Side-chain replacements in a minibinder against a Clostridiaceae sigma-70 region 2 protein

Target, an RNA polymerase sigma-70 region 2 domain-containing protein from a Clostridiaceae bacterium: MNDYERELIKSARNGNVAAYEELIKPHQSRIYSFMFSKCGNEFEASQLTQEVFVKVFESLVSKRVSSSLICYIYRCANEISQQTGCISKEKVLIANM

Starting binder, 68 residues: SERRRRRRRLKRSLQESARRAEREEREELAELARSGNATPRKVRRIRRRYPFRLGLIARIYQRVSAQD

Structure prediction before any mutation:
Amino acid sequence: MNDYERELIKSARNGNVAAYEELIKPHQSRIYSFMFSKCGNEFEASQLTQEVFVKVFESLVSKRVSSSLICYIYRCANEISQQTGCISKEKVLIANM
Amino acid sequence: SERRRRRRRLKRSLQESARRAEREEREELAELARSGNATPRKVRRIRRRYPFRLGLIARIYQRVSAQD
């Protein structure tokens, strides 16, 4: 974690949403790919990815940030994928109907 | 009252980010149209990015409003 990232975290904790968006930007596509690999649905993958970053934001504002933001992001992604549609291995073509 | 001021500041920041995201989408689509190379795939790629930002902002805004 570099000094720039550390300052972005500080700003995001104080409610600076632009700083938060900048902070998460490098991670968005990888988390999306992770969610898509679990549910196979573009819409669901997008929704779950949003839930991950909402949880990360709440943790930054109300809790001590871990020394590894990326590890925390992936932990949140794992937890959410286990609790929602990604647990169901419904690779169902019925969604095409 | 300091908590209330901080909450209001956060809500304003979220609203500003939402407006910025909408403006950026509109500007990016307009630029693509002017380029003469607007394909459905390129339009879809732009339109897919900004709903994610707006969805994220909206969810955070709801959480902040509900807690305070």
């Amino acid at each position: 974690m570099n000094d720039y990232e550390r300052e972005l975290i500080k700003s995001a904790r104080n409610g600076n949403v632009a700083a938060y968006e900048e902070l998460i930007k490098p991670h968005q596509s990888r988390i999306y790919s992770f969610m898509f690999s679990k549910c196979g649905n573009e819409f669901e993958a997008s929704q779950l990815t949003q839930e991950v970053f909402v949880k990360v934001f709440e943790s930054l504002v109300s809790k001590r940030v871990s020394s590894s933001l990326i590890c925390y992001i992936y932990r949140c992604a794992n937890e959410i994928s286990q609790q929602t549609g990604c647990i169901s291995k419904e690779k169902v073509l019925i969604a095409n109907m | 009252s300091e908590r209330r001021r901080r909450r209001r500041r956060l809500k304003r920041s979220l609203q500003e980010s939402a407006r910025r995201a909408e403006r950026e989408e509109r500007e990016e689509l307009a630029e693509l149209a002017r380029s003469g190379n607007a394909t459905p795939r390129k339009v879809r790629r732009i339109r897919r990015r900004y709903p994610f930002r707006l969805g994220l902002i909206a969810r955070i805004y709801q959480r902040v409003s509900a807690q305070d």

The site is mostly helical. Binder helix 1 lies against target G15 and V17, while helix 2 runs along a face where target F53, V54 and F57 are flanked by glutamines and glutamates. All structures and outcomes here are computed, and none comes from a measurement. Each step makes replacements in the running best, initially the starting binder, and is compared with it.

Step 1 is F52R, in helix 2, where F52 rests against target Q28, T49 and Q50. The variant probably binds far less strongly, and no reliable pose emerges. Although these neighbours are polar, their carbon atoms may offer a surface better suited to a nonpolar group than to a flexible, charged arginine.

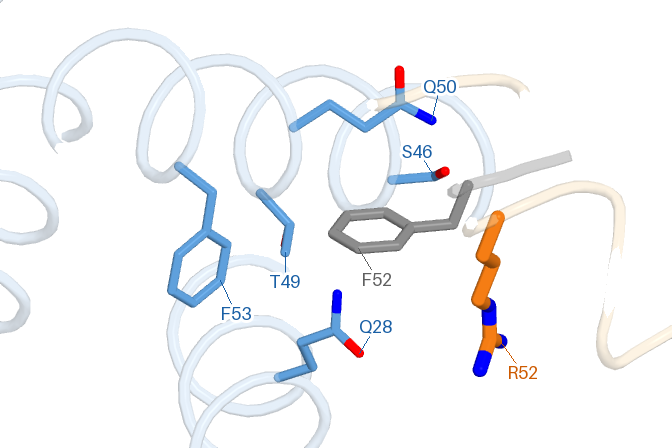
F52R near target Q28, T49 and Q50, with the old side chain in gray, the new one in orange and target residues in blue. Each close-up shows one of several predicted models, with close polar atoms joined by dashes; only those that persist from model to model count as bonds in the text.

Step 2, L56Q, replaces a helix 2 leucine that lies on target F53 and V54. Predicted affinity is greatly diminished, and the binder's placement becomes uncertain. Glutamine is similar in size, but burying its amide against hydrophobic residues likely costs hydrogen bonds to water without supplying new ones.

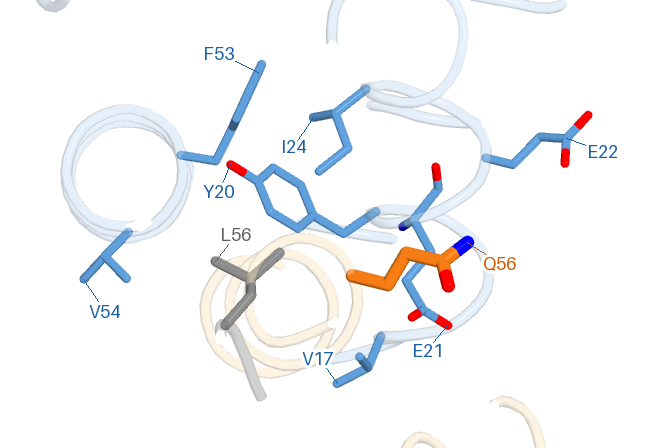
L56Q laid onto the earlier design's pose, near target V17, I24, F53 and V54.

Step 3 is L10K, in helix 1, where L10 touches target G15 and F57. With this replacement, modelled affinity falls steeply and the complex is poorly defined. Neither the glycine nor the aromatic ring offers a counter-charge, which probably disfavors lysine.

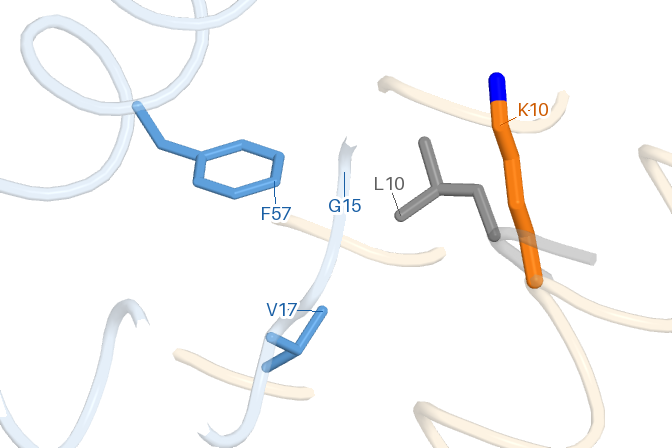
L10K with target G15, V17 and F57.

Step 4 is R6P+R48K+F52S. R6 has no steady target contact, R48 grazes target E42, and F52 meets target Q28, T49 and Q50. The variant probably binds much more weakly and has no dependable pose. Proline may disrupt helix 1 and serine removes nonpolar surface at position 52, but the effects cannot be separated.

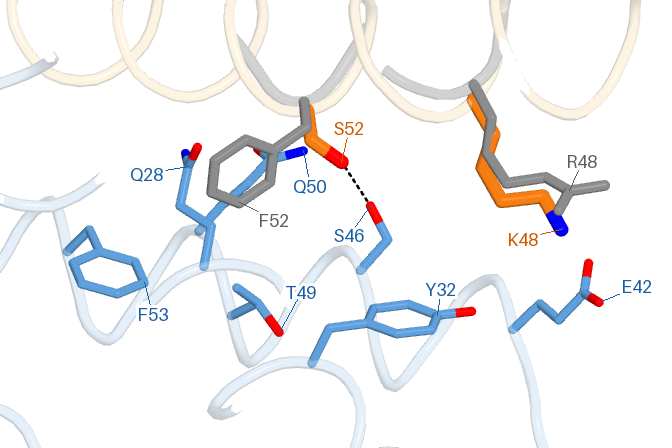
F52S and R48K near target Q28, Y32, E42 and Q50.

Step 5, L10I, exchanges the leucine on target G15 and F57 for its isomer. Predicted affinity improves, and the variant becomes the running best. I10 keeps the same partners, while binder R9 gains a hydrogen bond to the backbone of target N14 and binder I60 reaches target V54. The different branching may let both helices settle more closely while keeping this contact hydrophobic.

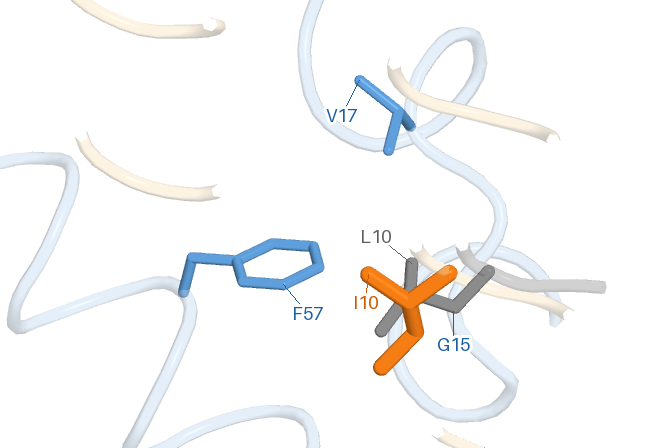
L10I with target G15, V17 and F57.

Step 6 is R59V, in helix 2. R59 now hydrogen-bonds to target Q50 and lies along target Q50 and V54. With valine here, computed affinity drops sharply and the docking is unresolved. Valine is short and has no side-chain hydrogen-bond donor, so it probably cannot serve this partly polar edge of the site.

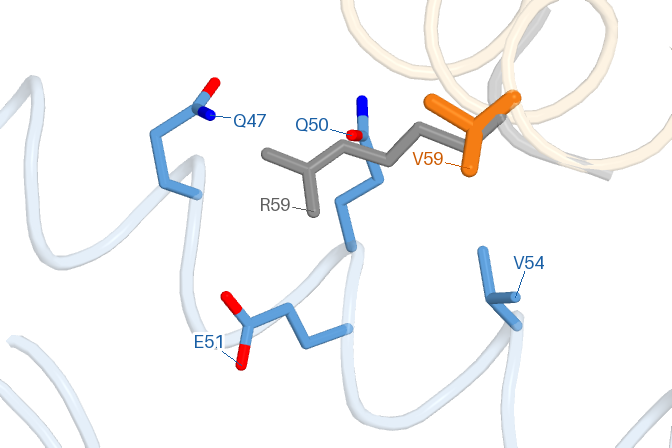
R59V with target Q47, Q50, E51 and V54.

Step 7 is I10F+S13M+R59Y. I10 contacts target G15 and F57, S13 touches target V17 and hydrogen-bonds to its backbone, and R59 engages target Q50 and V54. The variant probably binds far less strongly, with no trustworthy arrangement of the chains. Crowding at positions 10 and 13, or loss of the hydroxyl or the positive charge, could each contribute.

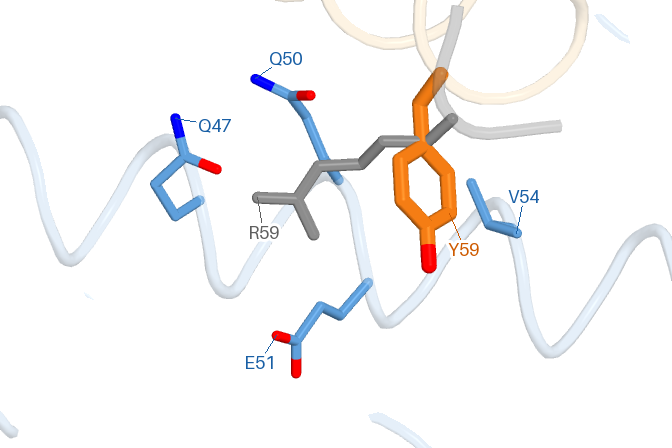
R59Y with target Q47, Q50, E51 and V54.

Step 8 is S13L+R53K+I60M. S13 bonds to the backbone of target V17, R53 forms a salt bridge with target E21, and I60 sits on target V54 and F57. Predicted affinity is diminished. K53 preserves the salt bridge and M60 adds target Y20, but L13 loses the hydrogen bond and touches target G15 instead. Binder F52 gains a backbone hydrogen bond to target Q50 while leaving target Q28, and binder L56 leaves target V54. The missing serine hydroxyl is a plausible cause, though it is not isolated.

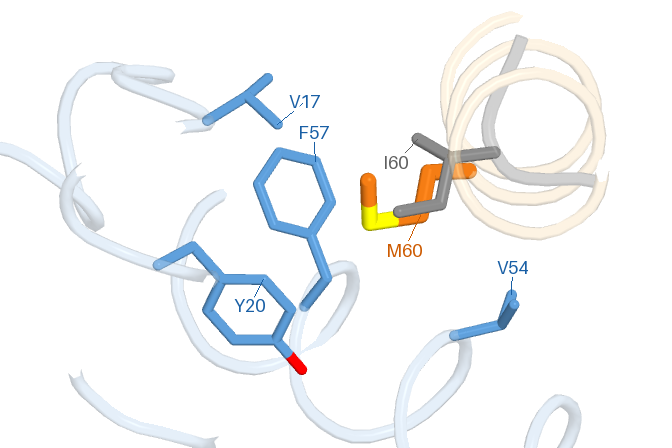
I60M with target V17, Y20, V54 and F57.

Step 9 is L14Q+L56I+I60V. L14 covers target V17, L56 covers target F53 and V54, and I60 covers target V54 and F57. With these replacements, modelled affinity falls a long way and no binding mode is established. Making one hydrophobic contact polar, reshaping another and shortening a third may together loosen the packing.

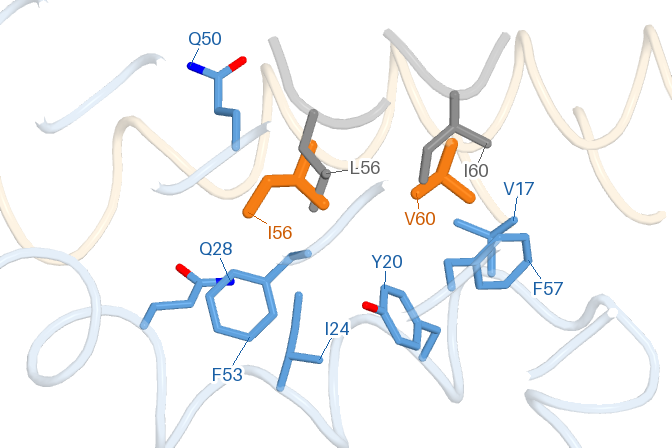
L56I and I60V near target V17, Y20, F53 and F57.

Step 10, I60F, replaces only the isoleucine on target V54 and F57. The variant probably binds much less strongly, and its position on the target is uncertain. Phenylalanine is also hydrophobic, so the likely obstacle is fitting a large, rigid ring into this space.

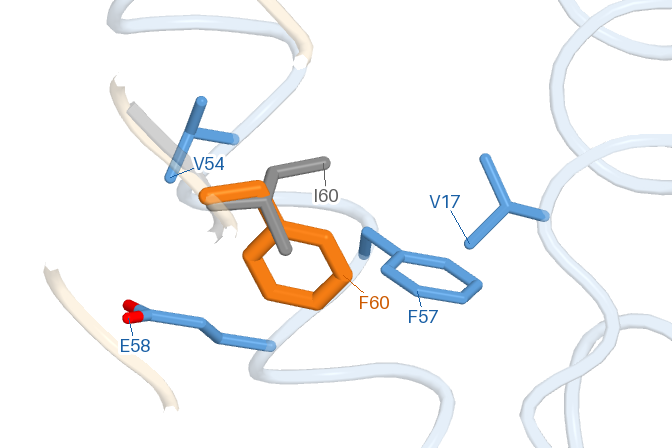
I60F with target V17, V54, F57 and E58.

Step 11 is R59K, at the arginine that bonds to target Q50 and lies across target V54. Predicted affinity improves, and R59K joins L10I in the running best. K59 keeps those contacts, adds a hydrogen bond to target Q47 and touches target E51. Lysine retains the positive charge and a long carbon chain, and its compact tip may fit between the glutamines better than a guanidinium group.

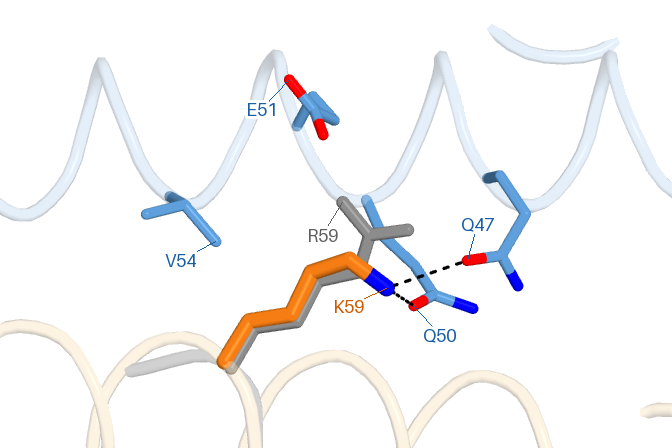
R59K with target Q47, Q50, E51 and V54.

Step 12, S13V, replaces the serine that touches target V17 and bonds to its backbone. With this replacement, computed affinity falls heavily and the pose is no longer reliable. Valine cannot make that hydrogen bond, and its branching close to the main chain may also crowd the adjacent target loop.

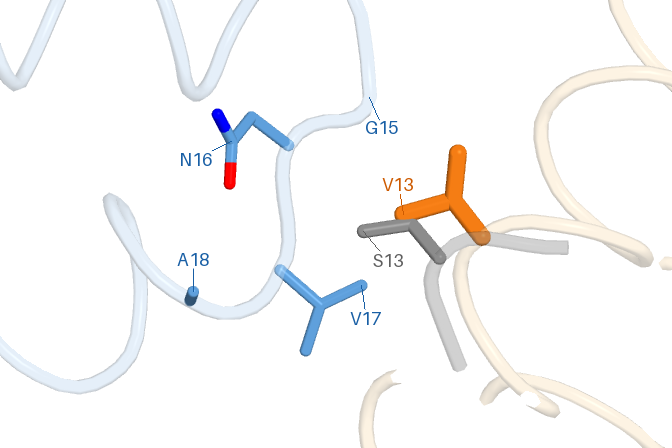
S13V with target G15, N16, V17 and A18.

Step 13 is L14Q+F52R+R53H. L14 touches target V17, F52 touches target Q28, T49 and Q50, and R53 pairs with target E21. The variant probably binds far more weakly and yields no well-defined complex. F52R was already strongly unfavorable alone, so little can be inferred about the other replacements, although a short, mostly neutral histidine is generally a poorer partner for glutamate.

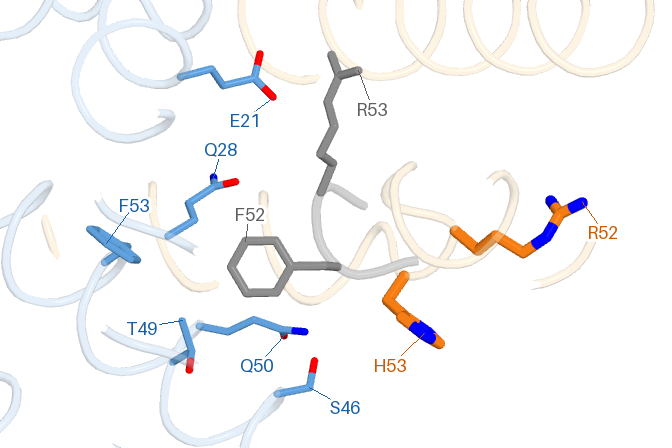
F52R and R53H laid onto the earlier design's pose, near target E21, Q28, T49 and Q50.

Step 14 is R47E+P51S+F52V, all in helix 2. R47 has no steady target contact, P51 just brushes target Q50, and F52 lies against target Q28, T49 and Q50. Predicted affinity improves greatly, and all three replacements enter the running best. E47 and S51 engage the target no more than their predecessors, while V52 shifts to target S46. Binder R6 gains target V61 and binder R48 gains target Y32, although binder R63 loses its packing against target E58. Removing the proline may relax the helix, the smaller nonpolar side chain may let it reseat, and glutamate may ease repulsion among nearby arginines. No variant shows which matters most.

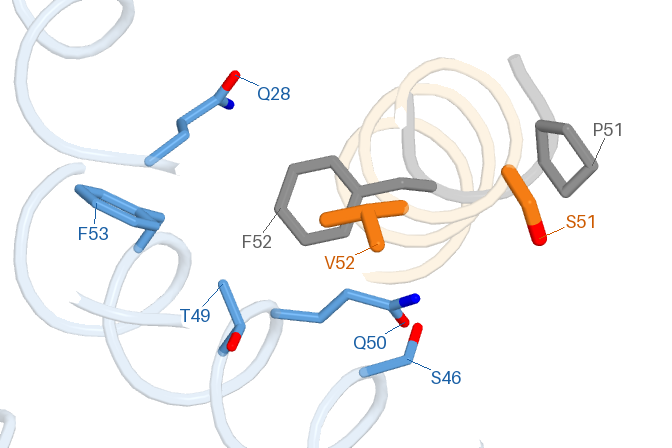
F52V and P51S near target Q28, S46, T49 and Q50.

Step 15 is R8E+R9N+L14A, in helix 1. R8 has no steady target contact, R9 bonds to the backbone of target N14, and L14 rests on target V17. With these replacements, modelled affinity roughly holds, and the running best is unchanged. N9 keeps the hydrogen bond, E8 remains unengaged and A14 scarcely reaches target V17. Binder R6, V52 and I57 pick up target N14, Y32 and E21, respectively, while binder I60 leaves target V54. These gains and losses may offset one another.

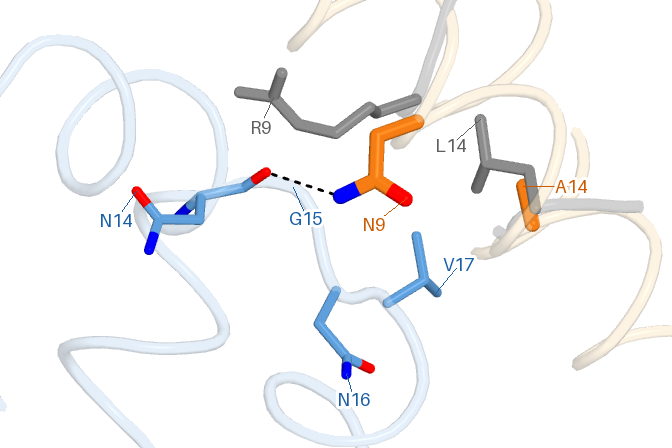
R9N and L14A with target N14, G15, N16 and V17.

Step 16, I60L, replaces the isoleucine on target V54 and F57. The variant probably binds about as strongly and is not carried forward. L60 keeps both partners, and binder V52 gains target Y32. Unlike phenylalanine, leucine matches the original volume and aliphatic character, which likely explains the tolerance.

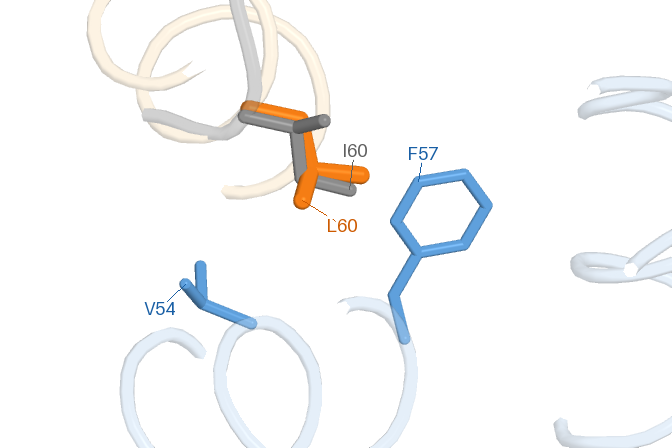
I60L with target V54 and F57.

Step 17 is G55S, at a helix 2 glycine in marginal contact with target Q50. Predicted affinity is diminished. S55 forms a hydrogen bond to target Q50, but binder R6, R48 and V52 lose their packing on target V61, Y32 and S46, respectively. Even a small side chain here may shift the binder enough to cost more than the new bond returns.

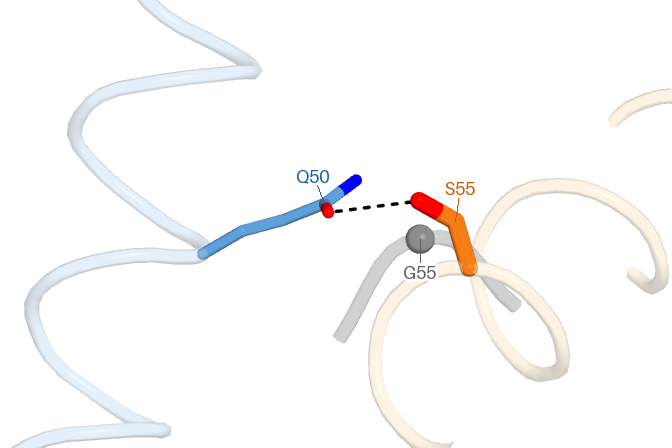
G55S with target Q50.

Step 18 is S13W+G55Y+L56N. S13 bonds to the backbone of target V17, G55 sits just beside target Q50, and L56 lies on target F53 and V54. With these replacements, computed affinity falls steeply and no credible pose remains. Large rings replace small residues and an amide faces the hydrophobic patch. Each resembles an earlier unfavorable replacement, so any or all may be responsible.

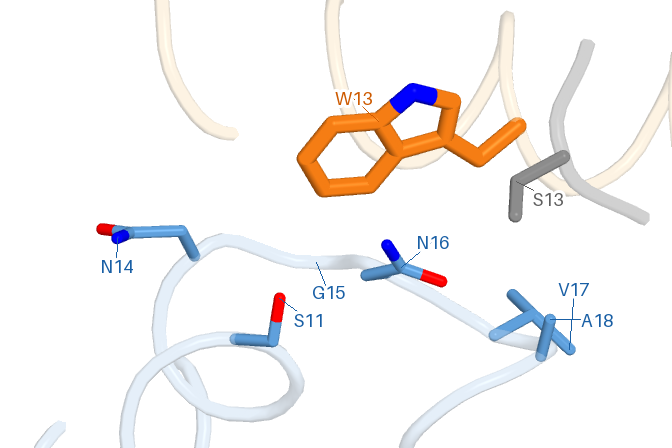
S13W near target N14, G15, N16 and V17.

The best design overall comes from step 14 and carries L10I+R47E+P51S+F52V+R59K. It is predicted to bind far more strongly than the starting binder, with a confidently modelled interface.

Final binder: SERRRRRRRIKRSLQESARRAEREEREELAELARSGNATPRKVRRIERRYSVRLGLIAKIYQRVSAQD

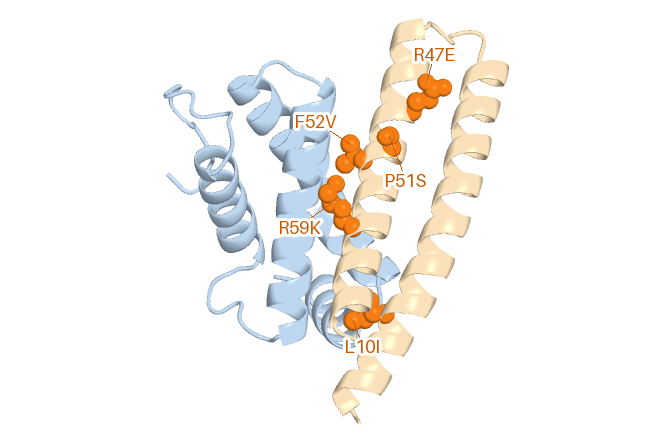
The final complex, with the target in pale blue, the binder in pale orange and the side chains that differ from the start as orange spheres.

For this target, the predictions favor medium-sized aliphatic side chains at the centre of the interface: isoleucine at binder position 10 against target G15 and F57, leucine at 56 against target F53 and V54, and isoleucine or leucine at 60 against target V54 and F57. They favor small residues where the chains approach closely, with serine at 13 bonding to the backbone of target V17 and glycine at 55 beside target Q50. Position 52 fares best as valine, though only tested together with E47 and S51, and position 14 tolerates alanine in the one combination tried.

Around this centre, the predictions favor lysine at 59, reaching target Q47 and Q50. The best model also pairs binder R20 and R53 with target E21, R48 with target E42, and R63 with target E58, although no step isolates these salt bridges. The replacements to avoid, on these predictions, are a positive charge at 10 or 52, a polar amide at 56, an aromatic ring at 60, a short nonpolar side chain at 59, loss of the hydroxyl at 13, and added bulk at 55, even when it brings a hydrogen bond.